Substitutions in a minibinder against a DUF86 domain-containing protein

The target is a DUF86 domain-containing protein with the sequence: MLESNKQLTYSGDEVIEVLKEIEIILVSLHKIGSYYGTKIQEYGEEKYRHEYERETTRFIDEWGVTHKLANIRKILSGKFDNTLDVDNMDDLEKAMEGLENWSKPINKLER

The starting minibinder is: SEENRRRLEALARRYEEIIAAIDAGKIFHLALGGPAAENARKYYDDEREYWLKRLARKRRILAQ

The predicted pose of the binder on its target:
Amino acid sequence: MLESNKQLTYSGDEVIEVLKEIEIILVSLHKIGSYYGTKIQEYGEEKYRHEYERETTRFIDEWGVTHKLANIRKILSGKFDNTLDVDNMDDLEKAMEGLENWSKPINKLER
Amino acid sequence: SEENRRRLEALARRYEEIIAAIDAGKIFHLALGGPAAENARKYYDDEREYWLKRLARKRRILAQ
Repeated sequence: MLESNKQLTYSGDEVIEVLKEIEIILVSLHKIGSYYGTKIQEYGEEKYRHEYERETTRFIDEWGVTHKLANIRKILSGKFDNTLDVDNMDDLEKAMEGLENWSKPINKLER
Repeated sequence: SEENRRRLEALARRYEEIIAAIDAGKIFHLALGGPAAENARKYYDDEREYWLKRLARKRRILAQ
């Protein structure tokens, strides 16, 4: 890791912008979970599981959750020195190498 | 080295897959209309540009 990347300095305003985006996402997801968790506990999973799933997806799509996360990444990654090491990778690429992501399910239907 | 070249090729493929997912997601959100479409018109280009810069850099290295 480059010496310049071992300590990063952000303005208070940059940190607050990141925290606002995180708070919107986290608090909203807690409220959705709490509301539907109570409904499922009271009336059963079959009636409210699909509504919970629908409203969670709707929140993600309509509140721009992906774009809020992208903005957070832009702010946080913007201070990194992206100079390539001798292996032609920068510090972020090395740190993120091998992270797992969701993949589409593999179709295993057989007869 | 050969191992290092494989690592760079894997990164390039990862970035290509991410860009393809972004493009498909934009088309889907535009089709939904309303706030989802407004978000797609405003923000997907910046996210795509982030990954495109990373892919382009790896492709230049791998072309050597």

All structures and effects on binding described here are computed predictions, not laboratory measurements.

The first variant, R7E/R14Y, alters binder helix 1, where R7 forms salt bridges with target D87 and E97, and R14 hydrogen bonds to target N101. By the model's reckoning, it is a weaker binder than the starting design. Neither new side chain can be placed reliably. Putting a carboxylate near acidic residues is a plausible cause, although the substitutions are not tested separately.

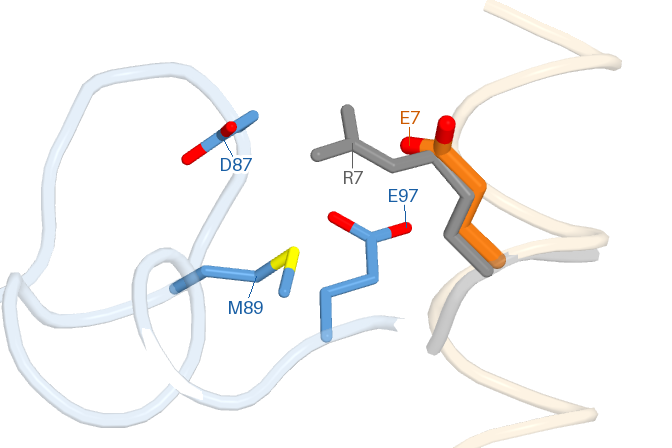
R7E is shown with target D87, M89 and E97, with the old side chain gray, the new one orange and the target's residues blue. The close-ups each come from a single predicted structure, whose polar contacts are dashed; some don't hold up in repeat predictions, and the text doesn't count them.

N39F/I61T alters helix 2, where N39 hydrogen bonds to the backbone of target E62 and touches target G64, while I61 rests against target N88. Grafting the pair onto the starting design leaves its predicted grip unchanged. F39 lies against target W63, G64 and H67, and T61 still meets target N88. The added packing may simply offset the lost hydrogen bond.

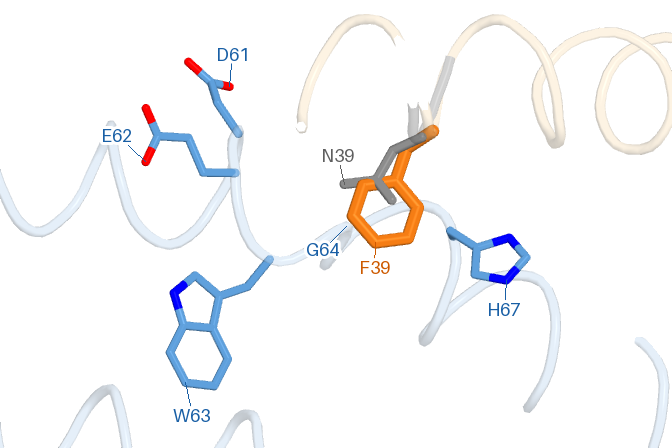
N39F is shown with target D61, E62, W63, G64 and H67.

R14M replaces only the arginine that hydrogen bonds to target N101. The prediction is no change in binding. Methionine finds no lasting contact, so that bond appears dispensable, which points toward R7E as the liability in the first variant.

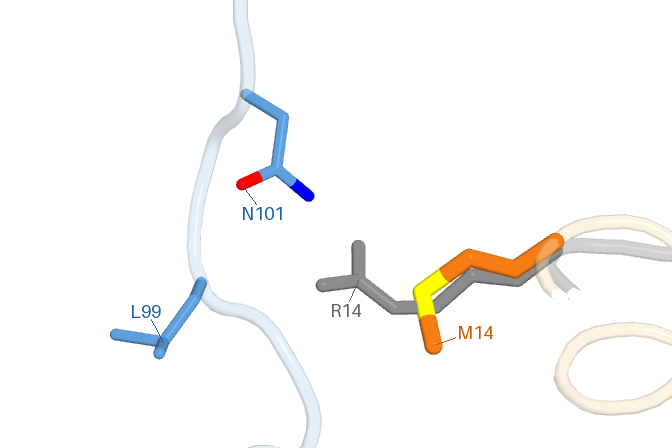
R14M is shown with target L99 and N101.

F28Y adds a hydroxyl to a helix 1 ring that only grazes target D61. With F28Y in place, the binder is predicted to outperform the starting design. Y28 both packs against target D61 and hydrogen bonds to it, and binder R7 gains contact with target M89. The hydroxyl probably helps by giving the aspartate a donor that phenylalanine lacks. F28Y is carried forward.

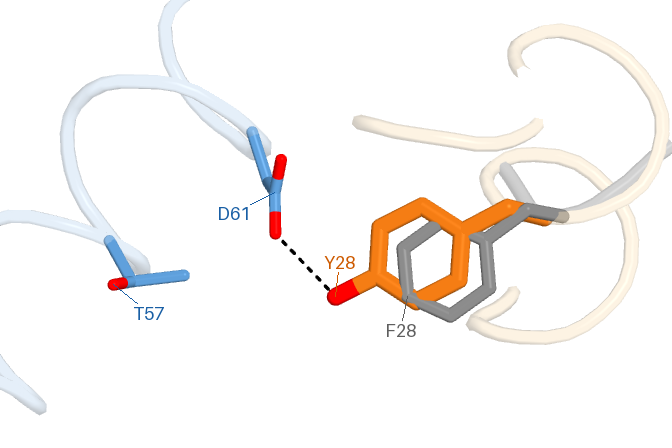
F28Y is shown with target T57 and D61.

K42E reverses the charge of a helix 2 residue with no persistent target contact. The modelled interface binds no differently from that of the best design so far. E42 also finds no partner, which likely explains the indifference, and it is not kept.

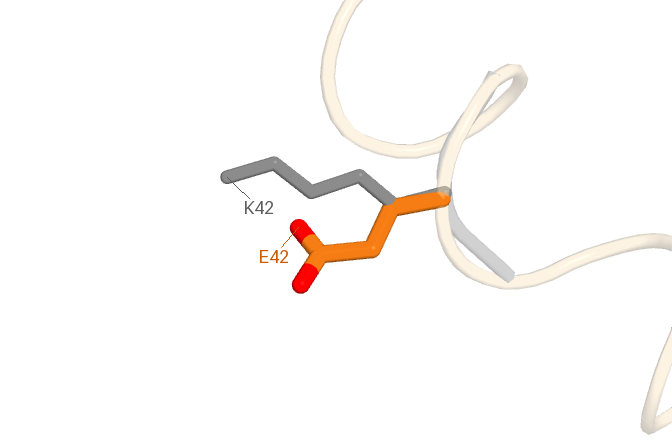
K42E is shown with no target residue near enough to draw.

K58L replaces a helix 2 lysine that hydrogen bonds to the backbone of target N88 and forms a salt bridge with target E93. In silico, it should lower affinity. Leucine makes neither interaction, and neighboring binder R57 loses its bonds to target N82 and D90. In helix 1, contact with target M89 passes from R7 to L8. The cost may reflect disruption of the wider polar network.

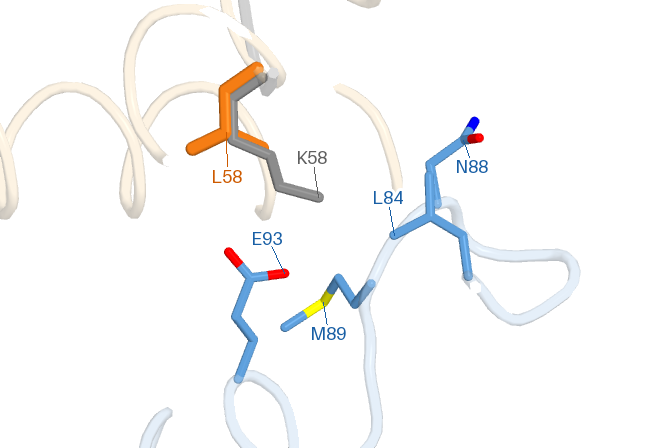
K58L is shown with target L84, N88, M89 and E93.

K42E/D46E changes two helix 2 residues, neither in regular contact with the target. The model rates this variant as good a binder as the best design so far. E42 remains unpaired, the longer E46 reaches target K74 to form a salt bridge, and binder Y43 gains contact with target T66. These additions bring no evident benefit, and the pair is set aside.

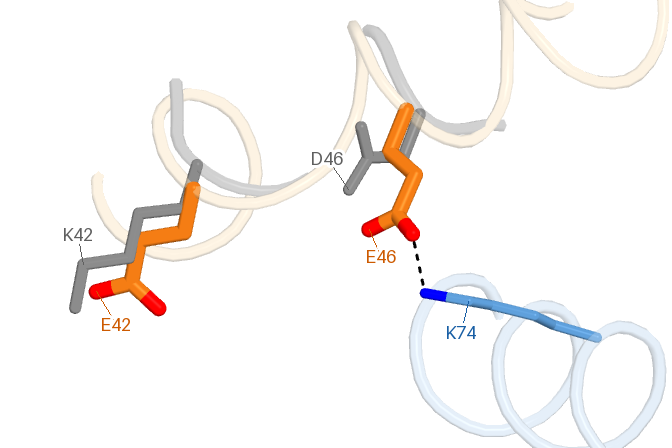
K42E/D46E is shown with target K74.

I27A/D46E combines the same lengthening with a smaller side chain in helix 1. Neither original residue steadily touches the target. Grafting the pair onto the best design so far improves its predicted grip. E46 packs against target K74 as well as pairing with its charge, while A27 has no partner. The salt bridge may contribute, but D46E gives no gain alongside K42E and I27A is not tested alone, so neither earns sole credit. Both are carried forward.

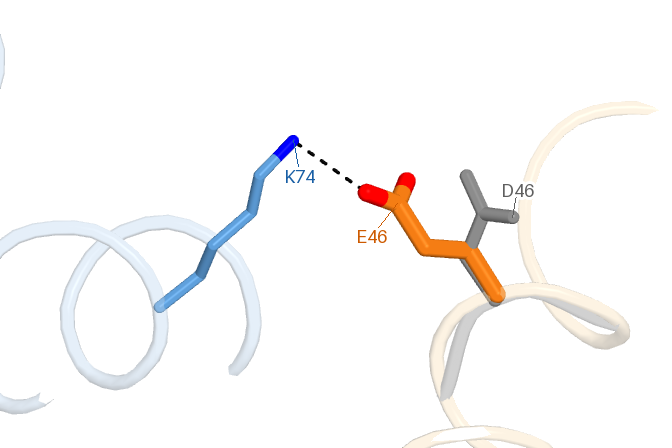
D46E is shown with target K74.

E46L exchanges that glutamate, the partner of target K74, for a hydrocarbon side chain. The predicted result is a worse binder. Leucine merely brushes target A70, and binder R7 loses contact with target M89. This suggests that the charge pair is useful in this background.

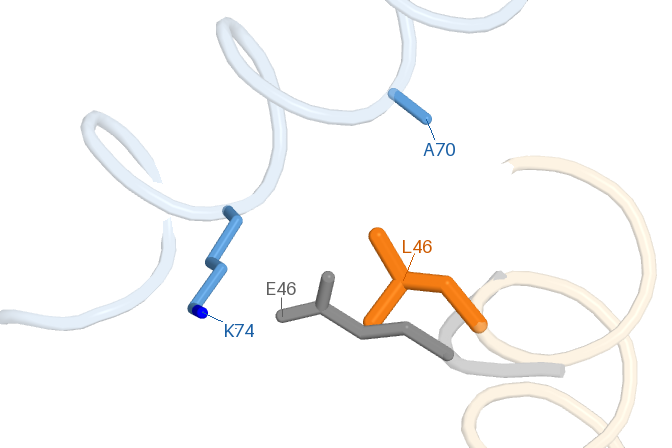
E46L is shown with target A70 and K74.

A20E/W51R changes a helix 1 alanine with no stable target contact and a helix 2 tryptophan lying against target R73. With both in place, the binder is expected to outperform the best design so far. E20 has no target partner, and R51 sits near the like charge of target R73, so their own contacts do not explain the gain. Elsewhere, binder E47 gains a salt bridge with target R73 and binder R54 a hydrogen bond to target N82. These may outweigh the loss of binder L11's packing against target M89 and of hydrogen bonds from binder N4 and N39 to the target backbone. Both substitutions are carried forward.

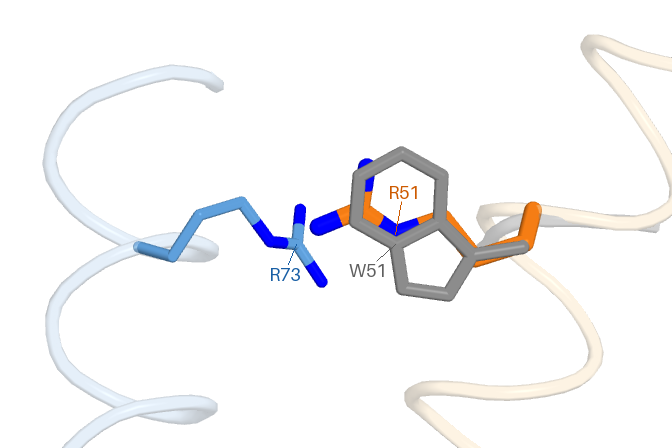
W51R is shown with target R73.

K58S/R60K, in helix 2, replaces the lysine bonded to target N88 and E93 and an arginine with no steady partner. The computed interface binds no differently, and the pair is not kept. Neither new residue engages the target, while binder L11 regains target M89. Unlike K58L, this variant spares the bonds of binder R57, which may matter more than the lysine itself, although the backgrounds also differ.

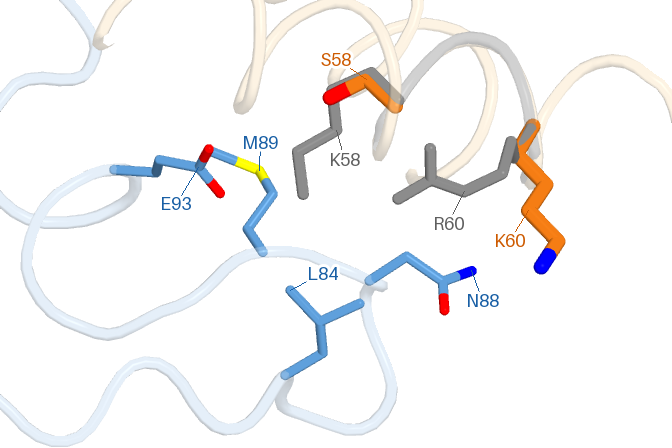
K58S/R60K is shown with target L84, N88, M89 and E93.

L32A shortens a helix 1 leucine that rests against target D61. By computation, it should lower affinity. Alanine loses that contact, binder Y28 stops packing against the same aspartate, and binder H29 loses its hydrogen bond to it. The leucine's bulk probably helps seat the whole cluster.

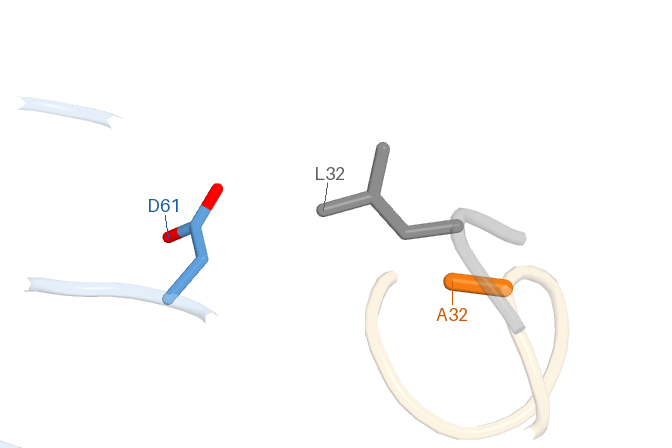
L32A is shown with target D61.

R54N replaces a helix 2 arginine that hydrogen bonds to target N82 and forms salt bridges with target D90 and E93. By the model's reckoning, this is a weaker binder than the best design so far. N54 scarcely reaches target E93, apparently lacking both the length and the charge for this acidic patch.

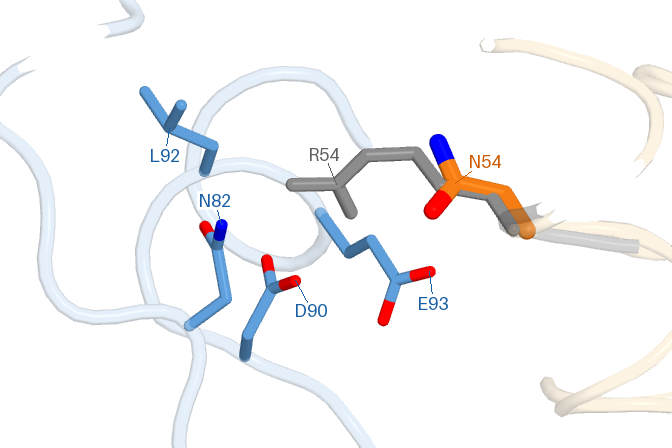
R54N is shown with target N82, D90, L92 and E93.

E47D shortens a helix 2 glutamate that touches target A70 and pairs with target R73. Adding it to the best design so far leaves the predicted grip unchanged. Aspartate preserves both contacts, suggesting that either length can deliver the charge. E47 stays.

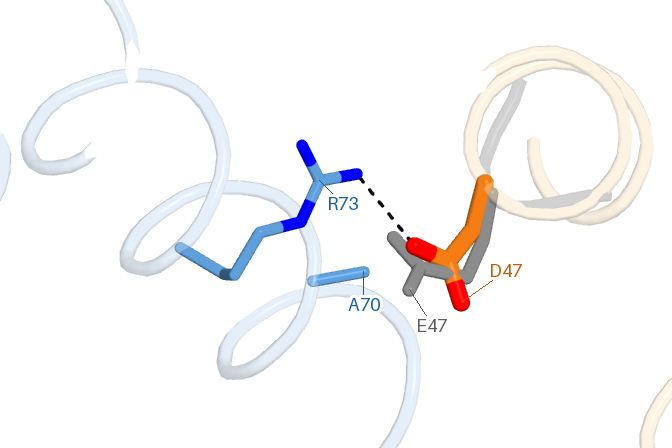
E47D is shown with target A70 and R73.

A36T/E46Y enlarges two helix 2 residues whose contacts are by now faint, A36 with target D61 and E62, and E46 with target K74. The prediction is a worse binder. T36 packs against target D61 and hydrogen bonds to its backbone, Y46 lies against target K74, and binder N4 regains its bond to target D87. However, binder Y28 and H29 lose their packing against target D61. Either crowding there or the loss of negative charge at position 46 could be responsible.

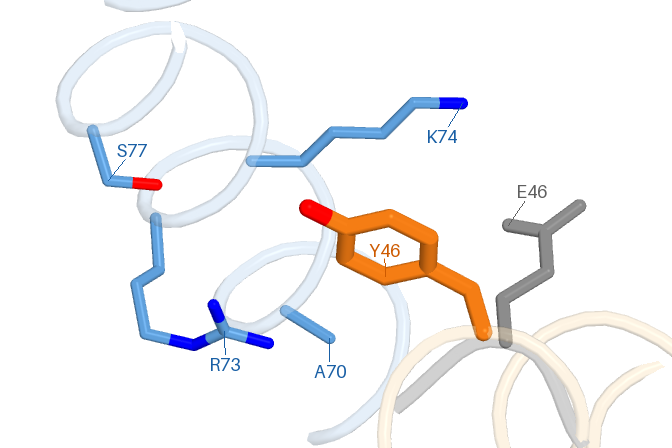
E46Y is shown with target A70, R73, K74 and S77.

Y43H/I61N changes helix 2 residues that lean on target H67 and N88, respectively. With both in place, the binder is predicted to match the best design so far, and they are not kept. Both contacts survive, and binder N4, Y44 and K58 add contacts with target D87, T66 and E93, respectively. The two positions seem to tolerate smaller, polar side chains.

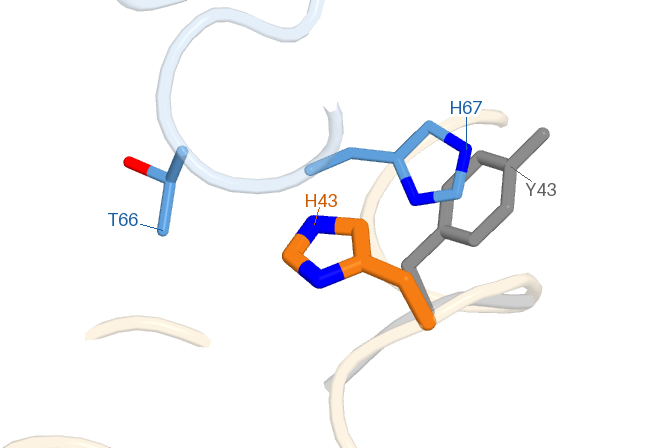
Y43H is shown with target T66 and H67.

The best design overall carries A20E/I27A/F28Y/D46E/W51R. Its interface is modelled with confidence, and it is predicted to bind far better than the starting design. Its sequence is: SEENRRRLEALARRYEEIIEAIDAGKAYHLALGGPAAENARKYYDEEREYRLKRLARKRRILAQ

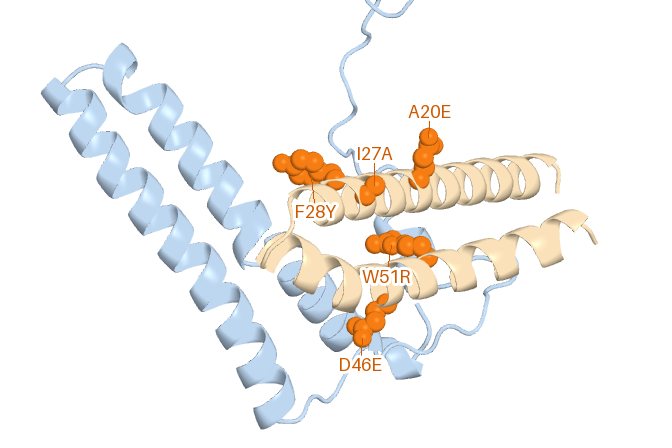
The final complex shows the target in pale blue and the binder in pale orange, with side chains that differ from the start as orange spheres.

Against this target, the predictions favor long, positive side chains facing the acidic residues. Binder R54 at target D90 and E93 has the clearest support, with less direct evidence for binder R57 beside it and binder R7 at target D87 and E97. Around target D61, they favor a hydrogen bond donor and close packing, supplied by binder Y28, H29 and L32. Opposite target K74 and R73, they favor acids: glutamate at binder position 46, and glutamate or aspartate at 47. I27A, A20E and W51R are supported only within their pairs.

Binder positions 14, 39, 42, 43, 60 and 61 accept some change, and position 58 accepts serine in the combination tried. The predictions argue against shortening L32 or R54, against leucine at 46 or 58, and probably against an acid at 7. They also give little reason to add a contact at the expense of those its neighbors already make.